Minibinder design against a Nitrososphaerota MoaD/ThiS family protein

The starting design was an 89-residue helical minibinder that lay with its second and third helices against the target, a MoaD/ThiS family protein from Nitrososphaerota. All structures were computed, and every binding change below is a model's prediction for that variant's interface, not a measurement.

Target: MRVELIGHLKSVVDKDALEVRVEGRVALIEVLRMLPEGLRDVLLKDGKLRPGFLLLLNGSDVRALSKGMETPVSDEDTLTVIPIIHGG

Starting design: MSISELKARIESVLKEVREQGKNKNIVKYLFKQLKEDPYSADSLEIIMVLLESLLNSFEENPSPDKARIIRKLEEAIKEVEEVLKEMEQ

Computed backbone of the complex, before any changes:
């Protein structure tokens, strides 16, 4: 599964995208918990997505999906992670 | 600038970005936002952030044939910001 990083998230891992191995289908939140520690610390608190991020699953807002963060994802999917609060 | 004028400007630049074949998931989401959502401050903030993401993508790999797209993205971002400021008062 491809995880695209937008804005300042690229600096956390010095990459604009990561590949996360997904066998079969897993909940989207589990993919986030598999990210490198630097990204997990930025994105998650107590295993839950912090506020201030927009997640697109194949271009669709995860908050608009019926299962939200429990949406099953596979290795063919693309997640885009966008910070929407920059301070200011 | 009116919301309808802002929408038209954003749609114009998104069509050009789509032709480049990159950022397709962001472009897909943006077209959906412009078409379906009422324009609230929250929606415009998200649109502005996504336009900035597209701008950064083109600036990382500059070429002369993309200077026009970059300029249009910069203008669209500024116009969204101006409308947002008007809505906050």
């Amino acid at each position: 599964m491809r995880v695209e990083l937008i804005g300042h998230l690229k600096s956390v891992v010095d990459k604009d995208a990561l590949e996360v191995r997904v066998e079969g289908r897993v909940a989207l939140i589990e993919v986030l918990r598999m990210l490198p520690e630097g990204l997990r610390d930025v994105l998650l608190k107590d295993g839950k997505l912090r506020p201030g991020f927009l997640l697109l699953l194949n271009g669709s807002d995860v908050r608009a999906l019926s299962k939200g963060m429990e949406t099953p994802v596979s290795d063919e999917d693309t997640l885009t992670v966008i910070p929407i609060i920059h301070g200011g | 600038m009116s919301i309808s004028e802002l929408k038209a400007r954003i749609e114009s630049v998104l069509k050009e970005v789509r032709e480049q074949g990159k950022n397709k998931n962001i472009v897909k989401y943006l077209f959906k936002q412009l078409k379906e959502d009422p324009y609230s401050a929250d929606s415009l903030e998200i649109i502005m952030v996504l336009l900035e993401s597209l701008l950064n993508s083109f600036e990382e790999n500059p070429s002369p044939d993309k200077a026009r797209i970059i300029r249009k993205l910069e203008e669209a971002i500024k116009e969204v910001e101006e409308v947002l400021k008007e809505m906050e008062q």

On binder helix 2, Asn25 rested on target Asn58 and Gly59, Ile26 on target Thr80, and Tyr29 on target Leu54 and Leu56, while Lys28 hydrogen-bonded to the target's Asn58 backbone. On helix 3, Leu50 met target Ile82, and Glu60 formed a salt bridge with target Lys10 but lay near the target's like-charged Asp16. Each candidate changed binder residues in the baseline, the best design so far.

Candidate 1. Tyr29Phe/Ser57Lys underperformed in silico. The binder adopted a different pose, in which the ring, now without its hydroxyl, kept target Leu54 but traded Leu56 for Ile84. Lys57 hydrogen-bonded to target Ser60, where serine had made no lasting contact.

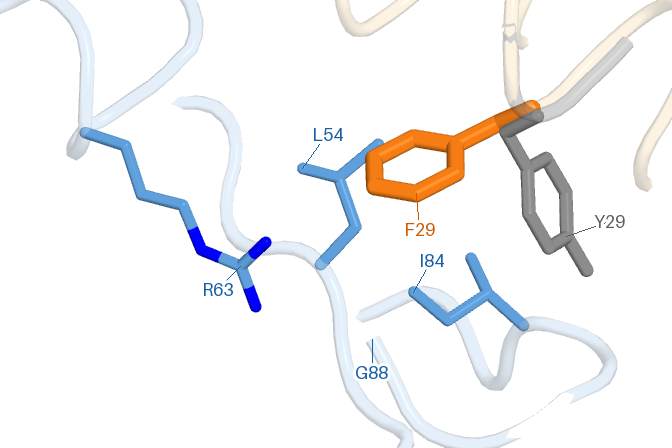
Tyr29Phe near target Leu54 and Ile84, with the old binder laid onto the new pose (old side chain gray, new orange, target residues blue). Only one of the repeated predictions is pictured each time, with dashes for its possible hydrogen bonds; the text follows the consensus of the predictions, so the two can differ.

Candidate 2. Ile26Asp/Val49Ile/Ser53Phe was predicted to be severely damaging, and no reliable pose emerged. A charge replaced the hydrophobic contact with target Thr80. Larger side chains may also have crowded the spots where Val49 had grazed target Ile82 and Pro83, and Ser53 target Ile6.

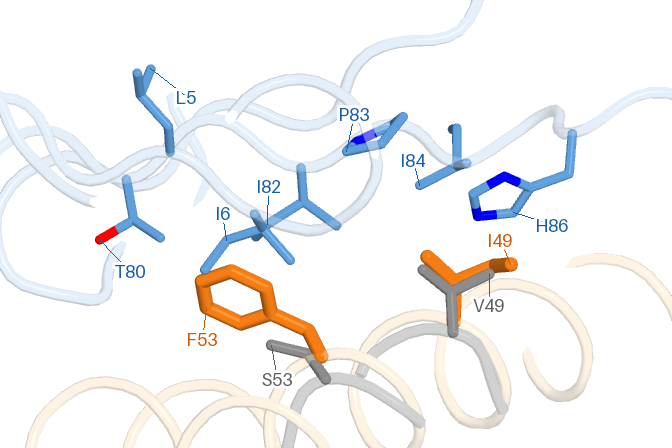
Ser53Phe and Val49Ile, laid onto the earlier pose, near target Ile6, Ile82 and Pro83.

Candidate 3. With Lys28Phe/Val49Arg/Leu50Glu, predicted affinity fell sharply. The model could not place the binder with confidence. Phenylalanine could not supply Lys28's hydrogen bond to the target backbone, and charges probably suited the nonpolar surface around target Ile82 poorly.

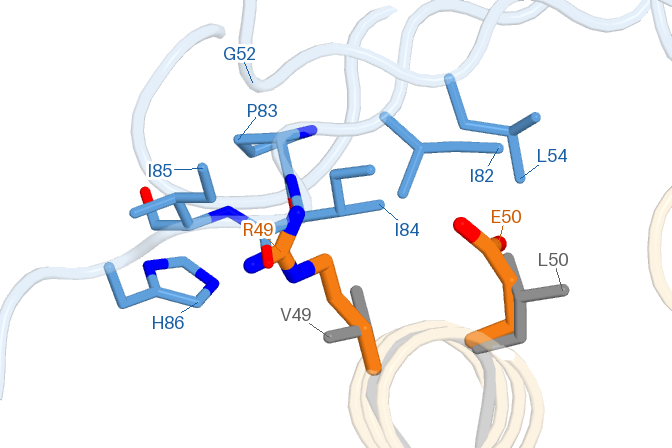
Leu50Glu and Val49Arg, laid onto the earlier pose, near target Leu54, Ile82 and Pro83.

Candidate 4. Tyr29Phe/Ile46Leu/Asn56Glu was predicted to be tolerated, with no clear gain. Phe29 lay on target Leu56 and Asp61, giving up Leu54. Leu46 brushed target Ile84 as well as Leu54, and position 56 exchanged a glancing contact with target Lys10 for one with Gly7. The baseline stood.

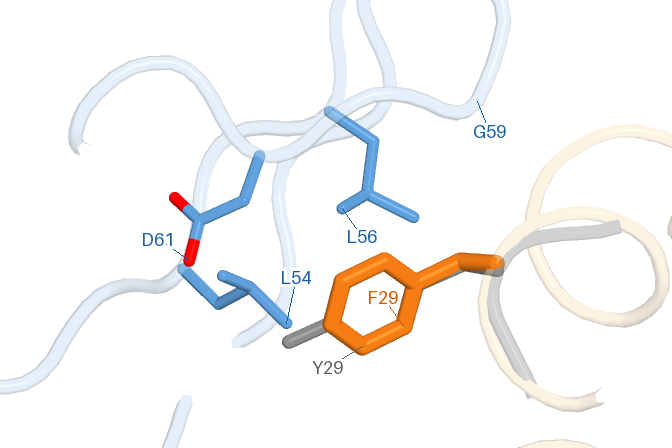
Tyr29Phe beside target Leu54, Leu56 and Asp61.

Candidate 5. Lys28Leu/Tyr29Arg/Ile46Leu/Leu50Met underperformed badly in silico, leaving the pose uncertain. Plausible causes were the removal of the hydrogen-bond donor facing target Asn58 and the replacement of the ring on target Leu54 and Leu56 with a charged chain.

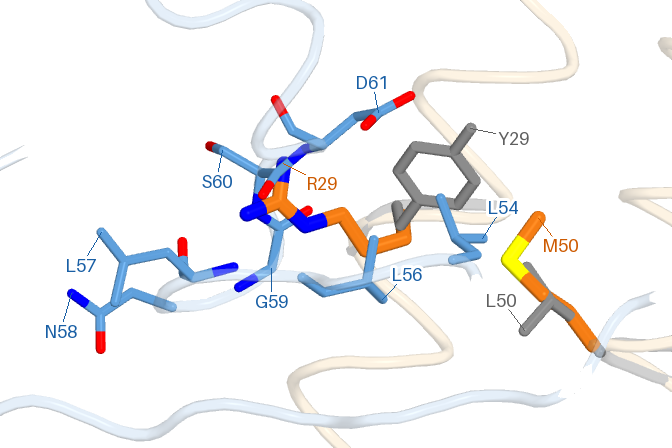
Tyr29Arg and Leu50Met, laid onto the earlier pose, with target Leu54, Leu56 and Asp61.

Candidate 6. Tyr29Phe/Glu60Asp left predicted affinity about level and was not kept. In a different pose, Phe29 moved from the target's leucines to its Ile84. The shorter Asp60 lost both the salt bridge to target Lys10 and the proximity to target Asp16, effects that may have offset each other.

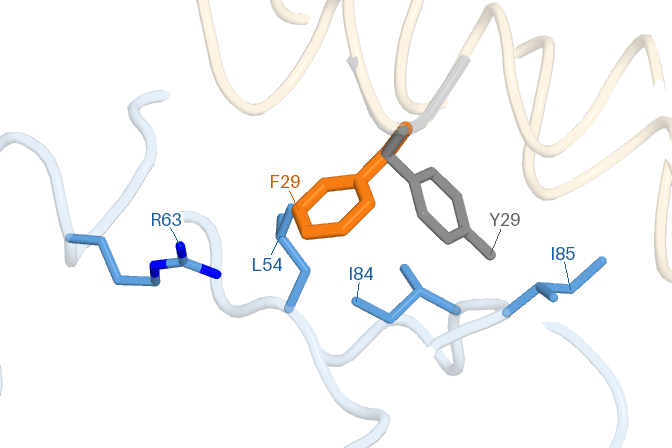
Tyr29Phe near target Leu54 and Ile84, with the old binder laid onto the new pose.

Candidate 7. Predicted affinity fell with Ile46Leu/Ser57Lys. Leu46 added a light touch on target Ile84, Lys57 gained a salt bridge with target Asp16, and binder Glu60 no longer sat near that aspartate. These favorable-looking contacts did not explain the decline.

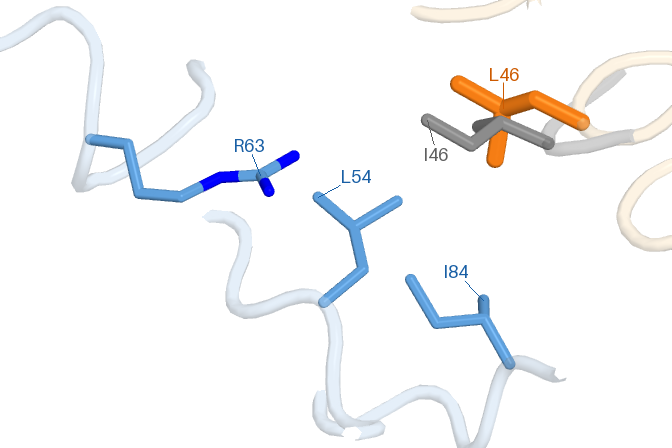
Ile46Leu beside target Leu54, Arg63 and Ile84.

Candidate 8. Tyr29Phe/Lys35Asp/Leu50Ala/Lys78Arg was predicted to be damaging, and its placement was unreliable. Alanine shortened the side chain that had met target Ile82, while neither lysine had steadily touched the target. No single change could be blamed.

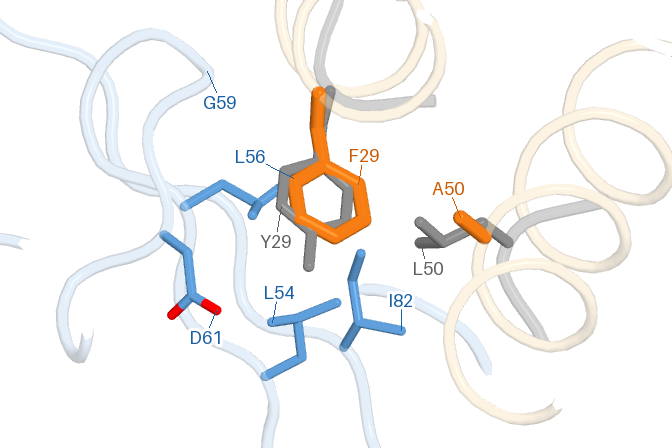
Tyr29Phe and Leu50Ala with target Leu54, Leu56 and Ile82.

Candidate 9. Ile26Leu/Leu50Met/Ser53Asn/Asn56Leu underperformed the baseline in silico. The pose shifted: position 26 left target Thr80 for Ile6, and Met50 only skimmed target Leu56 and Ile82. Asn53 hydrogen-bonded to the target's Pro83 backbone, and Tyr29 to target Glu4 and Thr80. These gains apparently did not compensate for Asn25 and Lys28 releasing the target's Asn58–Gly59 loop.

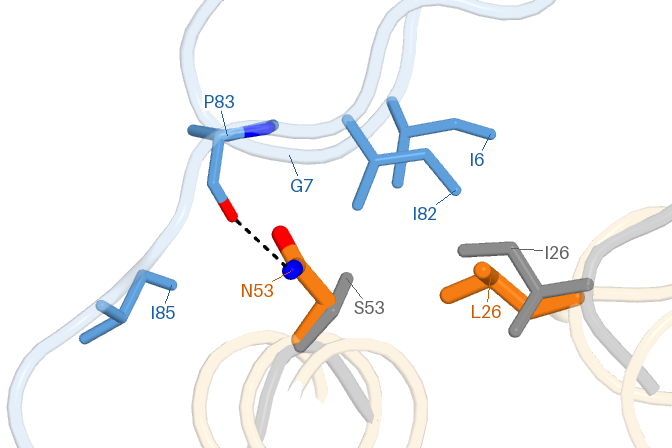
Ser53Asn and Ile26Leu near target Ile6 and Pro83, with the old binder laid onto the new pose.

Candidate 10. Ser53Ala/Asn56Glu was predicted to be advantageous and became the baseline. Glu56 formed a salt bridge with target Lys10, which asparagine had only grazed, and Ala53 stayed lightly against target Ile6. Binder Asn25 and Lys32 gained hydrogen bonds to target Thr80 and Ser60, respectively. The charge pairing probably helped, though Glu56 had not achieved it in candidate 4.

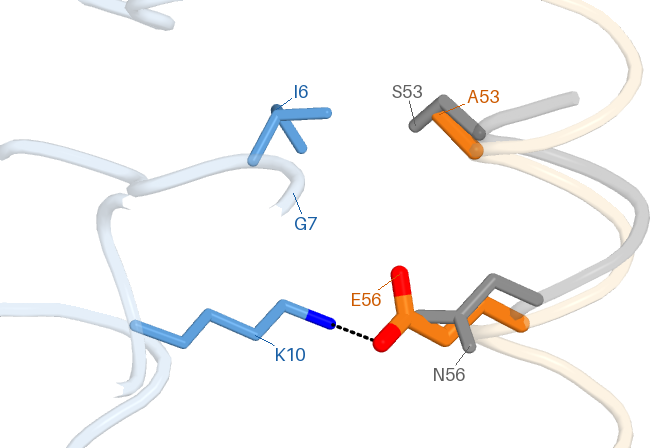
Asn56Glu and Ser53Ala beside target Ile6, Gly7 and Lys10.

Candidate 11. Predicted affinity rose with Glu19Lys/Tyr29Phe/Leu50Ala, and all three were carried forward. Phe29 kept tyrosine's contacts with target Leu54, Leu56 and Asp61, and position 19 stayed clear of the target. Ala50 let go of target Ile82, but binder Ile26 and Ala53 closed onto it. The smaller side chain may have let them approach, although candidate 8 had shown no such benefit on the earlier baseline.

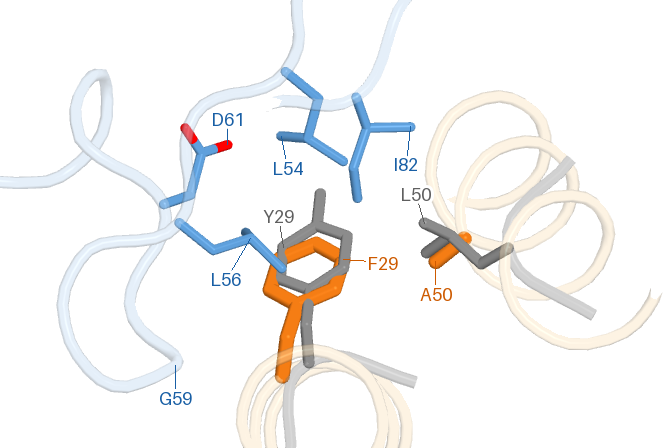
Tyr29Phe and Leu50Ala with target Leu54, Leu56, Asp61 and Ile82.

Candidate 12. Phe29Gly/Ala53Lys was predicted to be highly damaging, and the model found no dependable pose. Glycine removed the ring covering the target's leucines and may have loosened helix 2. Lysine put a long, charged chain where a methyl group had fitted against target Ile82.

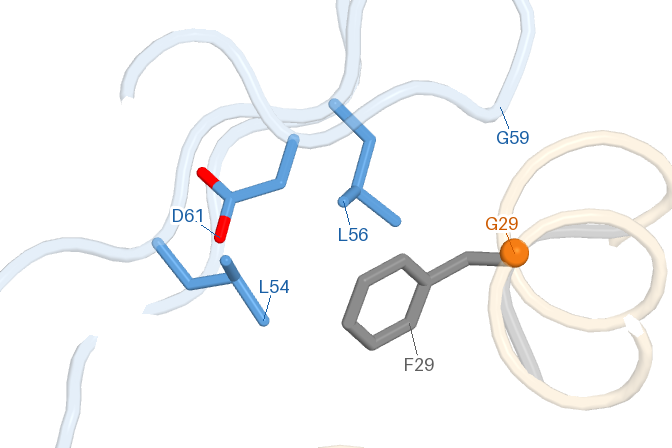
Phe29Gly, laid onto the earlier pose, near target Leu54, Leu56 and Asp61.

Candidate 13. Lys32Asn/Ile46Leu/Met48Glu/Val83Gln outperformed the baseline in silico and replaced it. Leu46 lay on target Leu54 as isoleucine had, and Val49 gained packing against target Ile82. Positions 48 and 83 had no steady target contact before or after. Hydrogen bonds were lost from position 32 to target Ser60 and from Asn25 to target Thr78 and Thr80, so the contacts explained the gain only partly.

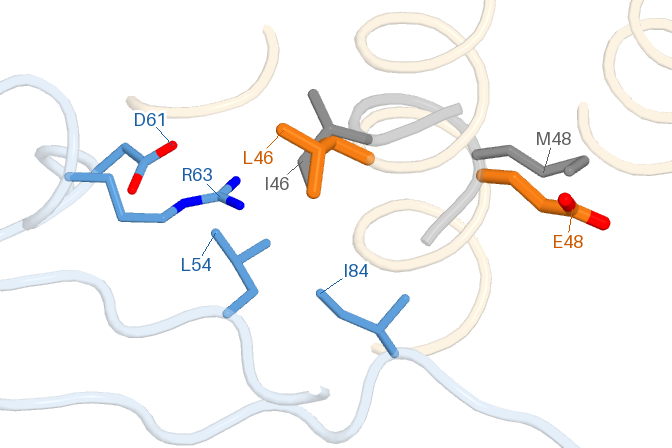
Ile46Leu and Met48Glu with target Leu54, Arg63 and Ile84.

Candidate 14. Predicted affinity fell steeply with Lys28Arg/Phe29Tyr/Leu46Val/Glu60Ser. Arg28 preserved the bond to the target's Asn58 backbone, and Tyr29 still covered the target's leucines. However, the shorter Val46 lost target Leu54, and Ser60 could not form the salt bridge to target Lys10. Val49 also left target Ile82, and Glu56 lost its bond to the target's Gly7 backbone. Together, these losses probably accounted for the drop.

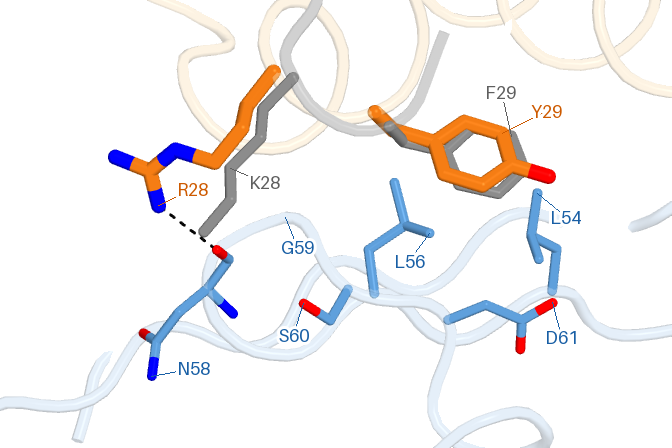
Phe29Tyr and Lys28Arg beside target Leu54, Leu56, Asn58 and Gly59.

Candidate 15. Asp42Glu/Ser57Lys was predicted to be tolerated, but did not displace the baseline. Position 42 remained out of steady contact, and Lys57 merely brushed target Ile6. Asn25 regained its hydrogen bonds to target Thr78 and Thr80 without evident benefit.

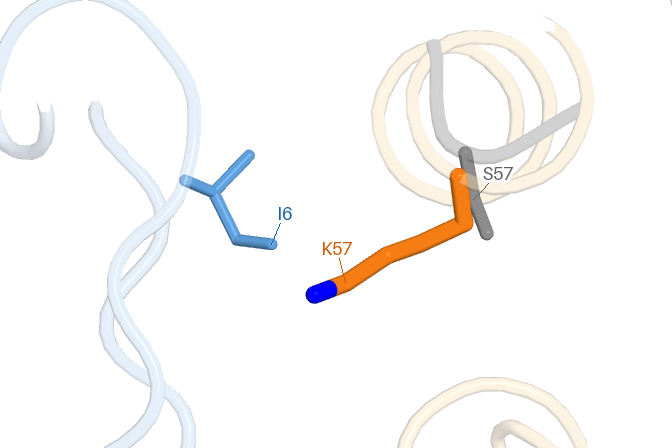
Ser57Lys beside target Ile6.

Candidate 16. Phe29Glu/Val49Tyr/Glu56Ser/Glu60Asp underperformed by a wide margin in silico and yielded no trustworthy pose. A carboxylate replaced the ring next to the target's leucines and acidic Asp61, and tyrosine may have been too bulky for valine's place on target Ile82 and Ile84. Both glutamates that had paired with target Lys10 were also gone.

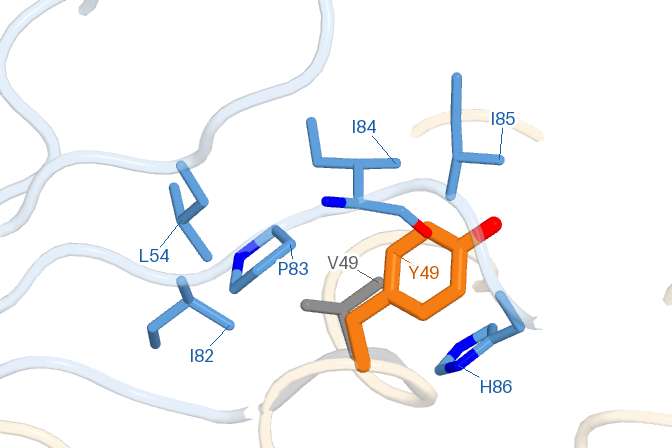
Val49Tyr, laid onto the earlier pose, near target Ile82, Pro83 and Ile84.

Candidate 13 was the best design overall, with a confidently modelled interface and much higher predicted affinity than the start. It carried Glu19Lys/Tyr29Phe/Lys32Asn/Ile46Leu/Met48Glu/Leu50Ala/Ser53Ala/Asn56Glu/Val83Gln.

Final design: MSISELKARIESVLKEVRKQGKNKNIVKFLFNQLKEDPYSADSLELIEVALEALLESFEENPSPDKARIIRKLEEAIKEVEEQLKEMEQ

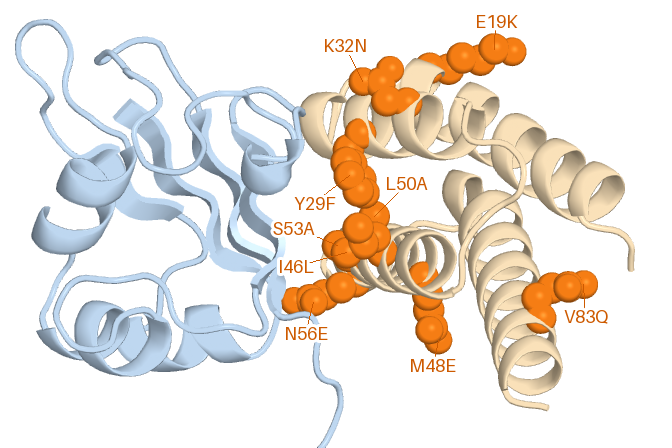
The final complex, with the target pale blue, the binder pale orange and side chains that differ from the start as orange spheres.

Because changes always came in groups, the preferences at individual positions were inferred. The predictions favored close hydrophobic cover of the target's strands: an aromatic ring at binder position 29 on target Leu54 and Leu56, Leu46 on target Leu54, Val49 on target Ile82 and Ile84, and Ile26 on target Thr80, with small alanines at 50 and 53. At one edge, they favored Asn25 against the target's Asn58–Gly59 loop and a hydrogen-bond donor such as Lys28 reaching its backbone. At the other, they favored glutamates at 56 and 60, long enough to pair with target Lys10.

The predictions disfavored combinations that put charge on the hydrophobic patch, removed the ring at 29, added bulk at 49 or 53, or gave up the loop contacts. Extra polar contacts elsewhere were no guarantee of higher predicted affinity.